# Shaping a minibinder against a DUF2059 protein

Let's begin with a glutamate. It is the only one in the largely hydrophobic site we are looking at, and it forms a salt bridge with a lysine of our 70-residue minibinder. The site belongs to a DUF2059 domain-containing protein from Microbulbifer variabilis.

Here is the target: MKNILFLITFISMGVNAQQPKVDLAMELIAIMDFDSQTDVIVQNLSAMQVRQLEQFDIPEKAKPLIREYMEDTNNLLFSTFQSEEVKRQYADLYASVFSEEELKSILAFYKSDHGKAFSKSFPEIVAGITKISEAQVQSVLPQLAAIDQEFKEKLKGLK

And here is the starting binder: SSSKSIAKAVLSIHSTNLFLLFILVLPEIVALSAAGISKEKIQKLIDKPKEEAKKYKKYAIDLAKDIEKL

That bridge joins target E102 to K41 in the binder's second helix, while the first helix supplies most of the interface. Each round mutates the best design so far, the parent. Every structure and binding outcome here is computed, and none is measured.

## Round 1: S5E and L24M

Both mutations sit in the first helix, where S5 hydrogen-bonds to the backbone of target D57 and L24 leans on target I41. From what the model says, the pair likely enhances binding, and it becomes the parent. E5 keeps the bond and adds contact with D57, while M24 reaches target F78 and F81. Flexible methionine may suit these rings, though either mutation could be responsible.

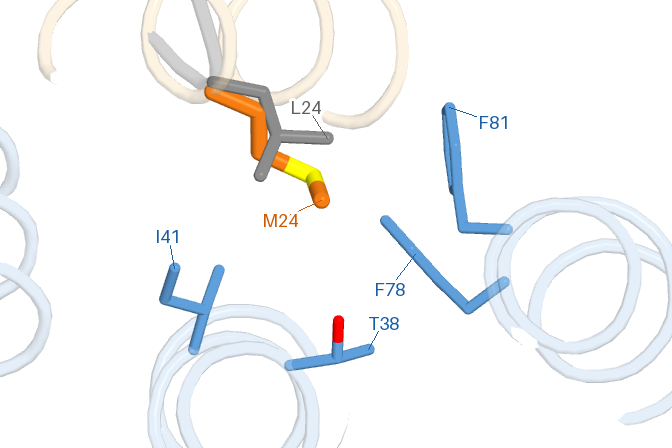
L24M near target T38, I41, F78 and F81, with the old side chain gray, the new one orange and target residues blue. These views use one predicted model apiece and draw its polar contacts as dashes; the text counts only contacts that most of the models share.

## Round 2: E28A and Y59L

Binder E28 hydrogen-bonds to target Y94, and Y59, in the second helix, grazes target Y69. With these mutations engineered in, the target is predicted to find a much looser partner. A28 only brushes Y94, and L59 has no lasting contact. The lost hydrogen bond is a plausible cause, although it is not tested separately.

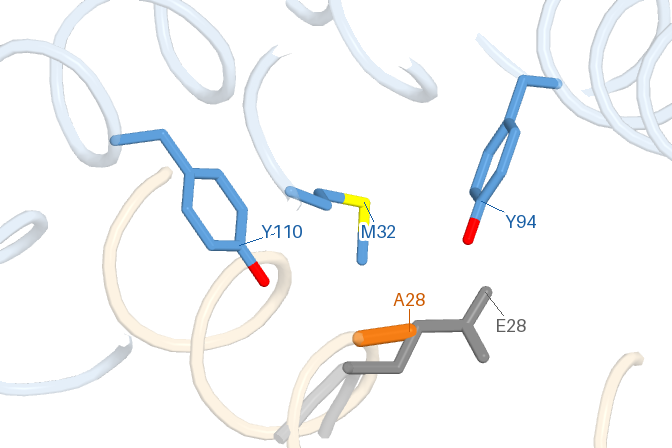
E28A beside target M32, Y94 and Y110.

## Round 3: I6L and L26P

In the first helix, I6 rests against target P59 and I66, and L26 against target F122. What this variant does to predicted binding is reduce it sharply. L6 keeps only I66, and P26 meets target I129 instead. Proline lacks the amide hydrogen a helix uses, so distortion is my suspicion, but I6L may contribute.

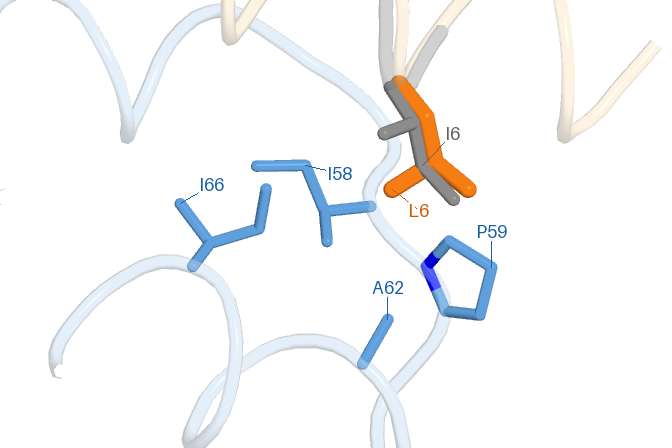
I6L near target I58, P59, A62 and I66, with the old binder laid onto the new pose.

## Round 4: P27H

Next door, binder P27 touches target F118 and F122. In our computational screen, P27H is predicted to strengthen binding, and we carry it forward. H27 keeps both partners, while binder I23 gains F122 and A31 gains F118. Histidine offers a ring to these aromatics, and removing proline may let the helix settle.

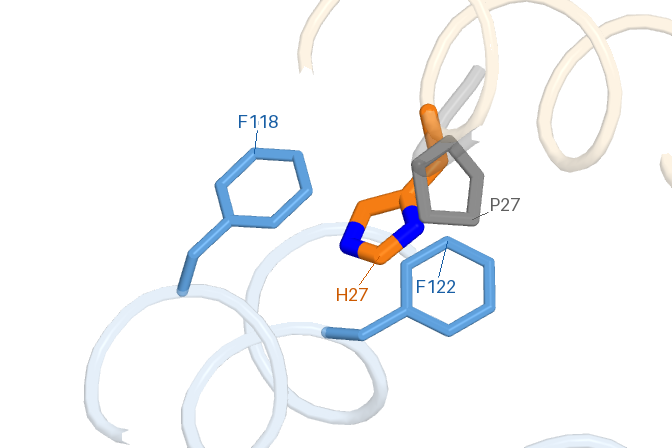
P27H with target F118 and F122.

## Round 5: K48H

Binder K48, in the second helix, just brushes target I11. The model says K48H likely has no effect on binding, so the parent stays. H48 finds no steady partner, and there was probably little here to lose.

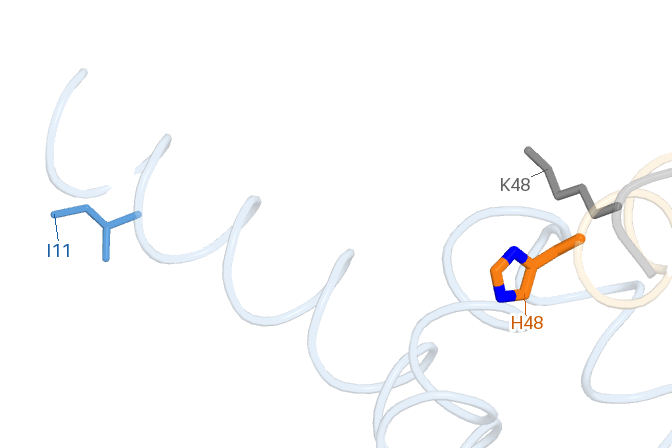
K48H with target I11.

## Round 6: V10W and H14M

Two first-helix residues share target Y69: V10 lies against it and H14 hydrogen-bonds to it. Engineer in both mutations, and the target is expected to find a far looser partner. The model cannot place this binder with confidence. Tryptophan may be too bulky, and methionine is a poor substitute for histidine's hydrogen bond, but we cannot separate the two.

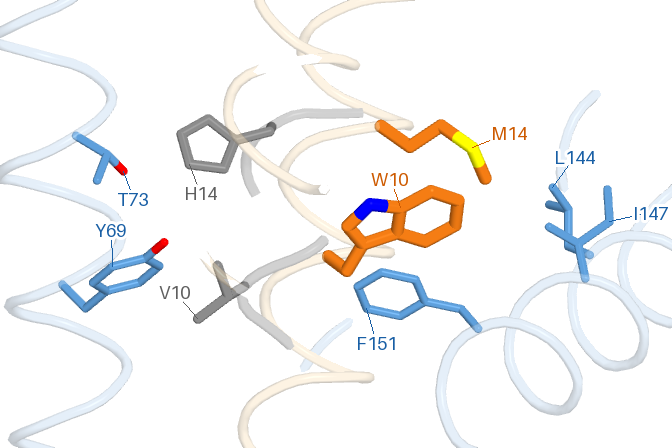
V10W and H14M with target Y69, T73, L144, I147 and F151.

## Round 7: N17F and L63A

Binder N17, midway along the first helix, hydrogen-bonds to target Q49 and touches target L77. L63, in the second, grazes target Y69. What the pair does to computed binding is improve it, giving us a new parent.

F17 nestles among target L45, L77, F78 and F81, while A63 has no steady contact. The bond to Q49 goes, as do those from binder S12 and T16 to target Q52. Filling a greasy pocket plausibly outweighs those losses, though N17F is not tested alone.

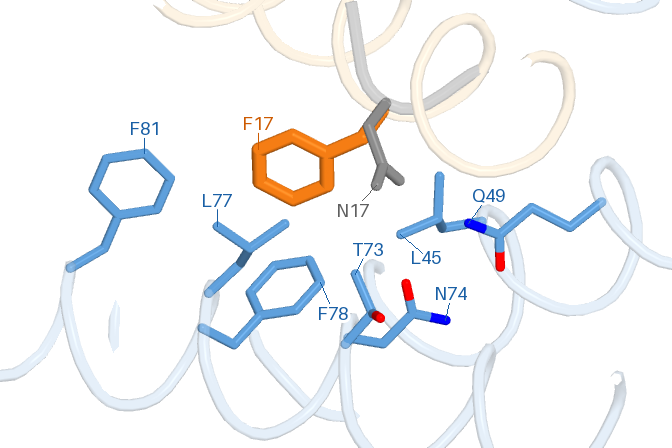
N17F among target L45, Q49, L77, F78 and F81.

## Round 8: V30A and K48H

Binder V30 touches target F118, and K48 now lies against target L93. Our screen predicts essentially unchanged binding, and we keep the parent. A30 and H48 hold the same partners, suggesting that a methyl group is enough at position 30.

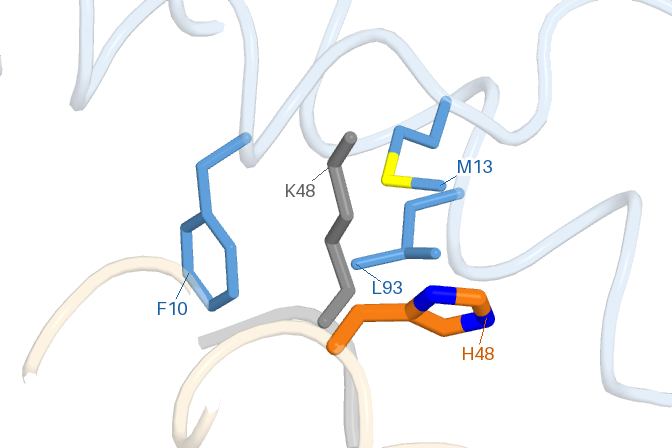
K48H near target F10, M13 and L93.

## Round 9: L21R and K48H

Binder L21, in the first helix, sits against target F81, and K48 against target L93. From what the model says, this pair likely diminishes binding greatly. R21 has no stable contact, H48 merely skims target F10, and binder F17 loses target L45. Since K48H has looked harmless so far, I suspect the charge introduced beside the hydrophobic pocket.

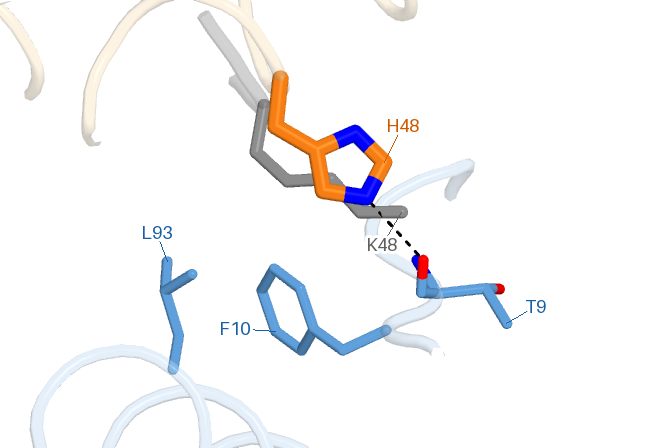
K48H near target T9, F10 and L93.

## Round 10: L45I

The binder's own L45, in the second helix, contacts target L93, Y94, V97 and F98. With L45I engineered in, the target should find about the same partner, by prediction, and the parent stands. I45 retains all of them, so this patch seems to accept either branching pattern.

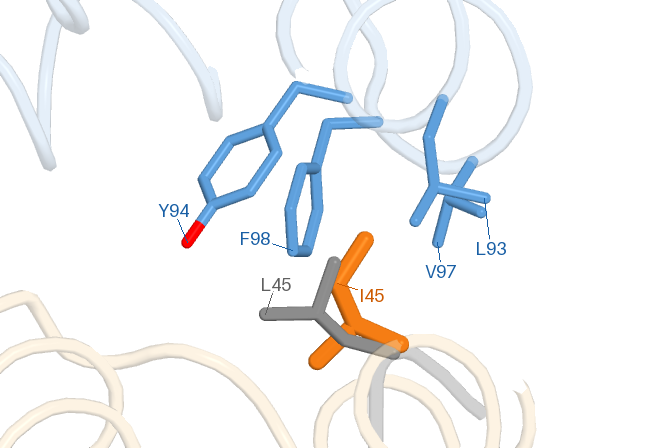
Binder L45I against target L93, Y94, V97 and F98.

## Round 11: I29V and K48H

Binder I29, in the first helix, has no regular target contact, while K48 touches target L93. What these mutations do to modelled binding is essentially nothing, and neither is kept. V29 stays clear of the target and H48 retains L93, which probably explains the indifference.

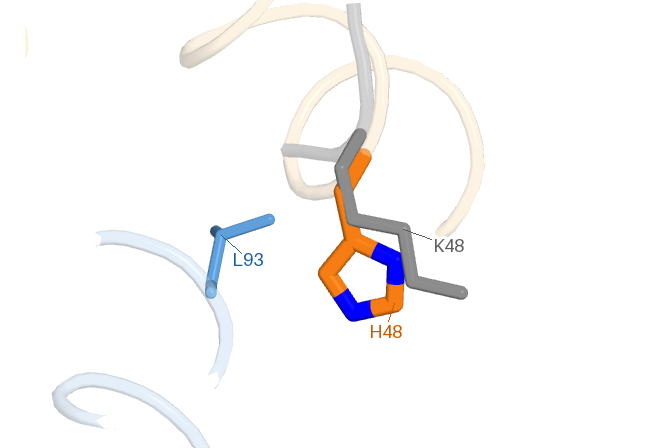
K48H beside target L93.

## Round 12: L20G and K48H

Binder L20 sits among target I41, L45, F78 and V126, and K48 again meets target L93. In our screen, the pair is predicted to leave binding about the same, so the parent remains. H48 keeps L93, but G20 only grazes I41 and L45. Binder I23 and M24 pick up I41, perhaps compensating, though the contacts don't fully explain such tolerance.

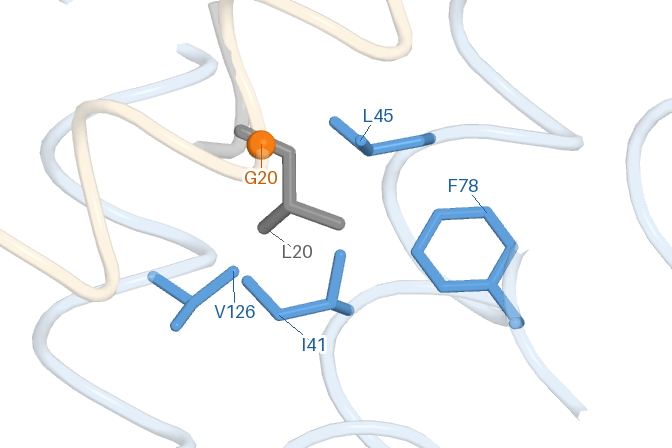
L20G among target I41, L45, F78 and V126.

## Round 13: L21K and A31Q

Binder L21 touches target F81, and A31, further along the helix, tucks against target F109, Y110 and F118. The model says these mutations likely weaken binding severely, and it offers no trustworthy placement. Lysine brings charge to a nonpolar surface, and glutamine may crowd alanine's niche. Either could be enough.

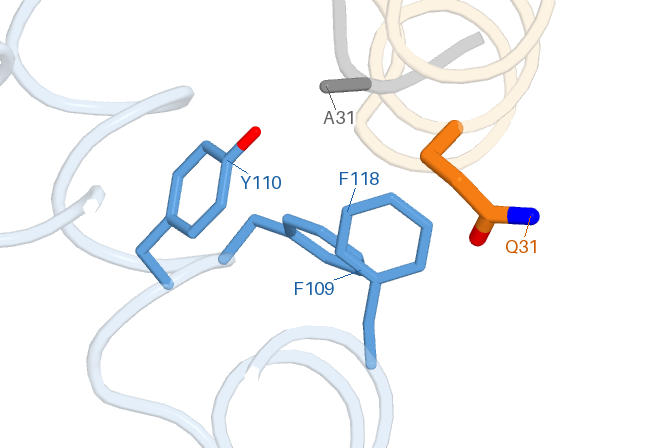
A31Q with target F109, Y110 and F118.

## Round 14: L21R and A63L

Again L21 starts against target F81, while binder A63 has no steady partner. Given both mutations, the target is predicted to find a looser partner. R21 still reaches F81 and L63 brushes target Y69, but binder F17 loses target L45, and L20 loses target I41 and V126. Arginine seems to unsettle its neighbors' packing.

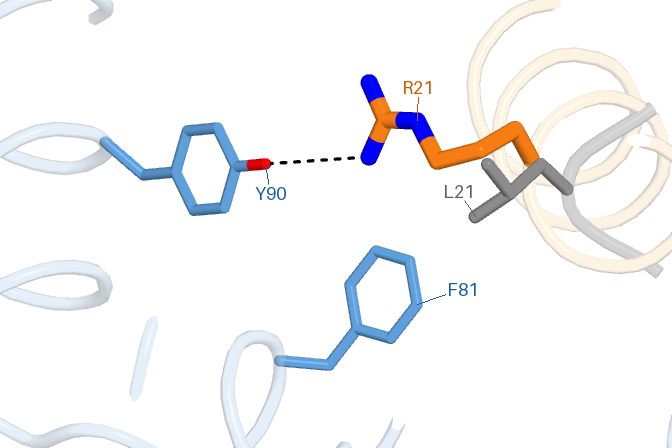
L21R near target F81 and Y90.

## Round 15: L21R

Now the leucine against target F81 is mutated alone. What L21R does to predicted binding is reduce it greatly. R21 has no steady contact, and binder F17 and L20 suffer the same losses as in round 14. Arginine itself therefore carries a penalty, probably because this surface is so nonpolar. The contacts don't make clear why A63L softens it.

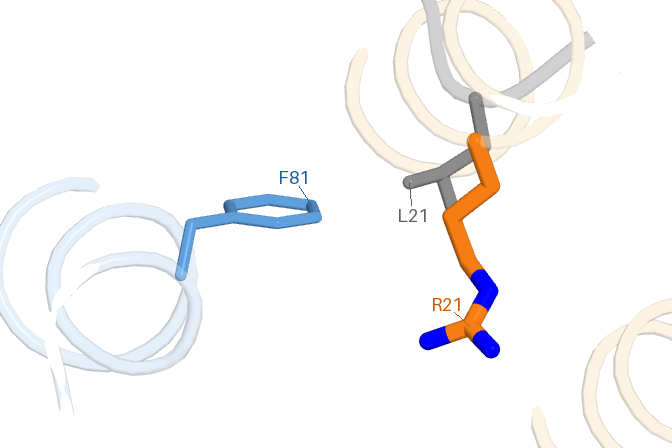
L21R beside target F81.

## Round 16: S12T and A34P

Toward opposite ends of the first helix, S12 touches target F56 and A34 touches target F109. In our screen, the pair is predicted to weaken binding drastically, and no reliable pose emerges. Proline may disrupt the helix, though threonine's extra methyl could also matter.

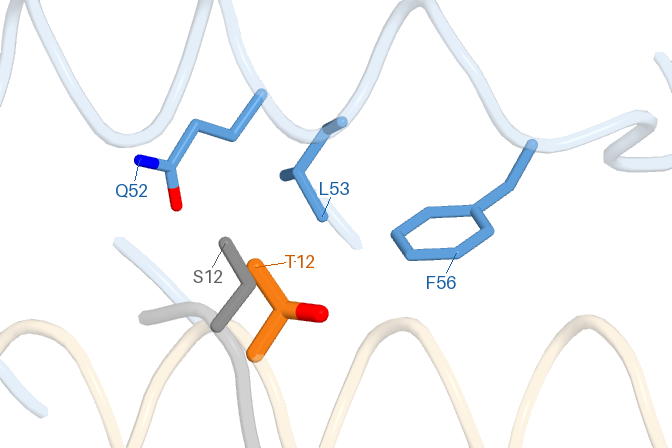
S12T near target Q52, L53 and F56.

## What this target wants

The best design is the parent from round 7, carrying S5E, N17F, L24M, P27H and L63A. It is predicted to bind far better than the start, with a confidently modelled interface.

Its sequence is: SSSKEIAKAVLSIHSTFLFLLFIMVLHEIVALSAAGISKEKIQKLIDKPKEEAKKYKKYAIDAAKDIEKL

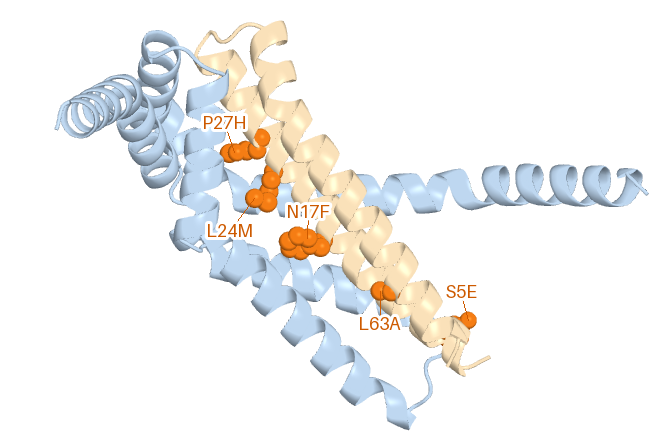
The final complex, with the target pale blue, the binder pale orange and side chains that differ from the start as orange spheres.

The predictions favor a long helix with a hydrophobic center: phenylalanine at binder position 17 among target L45, L77, F78 and F81, and leucine at 21 against F81. They prefer histidine to proline at 27, where in the final model it contacts target F118 and F122 and hydrogen-bonds to the F118 backbone.

On the flanks, the favored design keeps V10 and H14 on target Y69, E28 bonded to target Y94, and a small A31 against target F109, Y110 and F118, although these are only mutated in pairs. The second helix offers leucine or isoleucine at 45 to the patch around target F98, and K41 keeps its untested salt bridge to our opening glutamate.

Binder positions 20, 29, 30 and 48 tolerate the substitutions tried. What the predictions disfavor is positive charge at 21 and, less certainly, proline in the first helix or extra bulk at 10 and 31.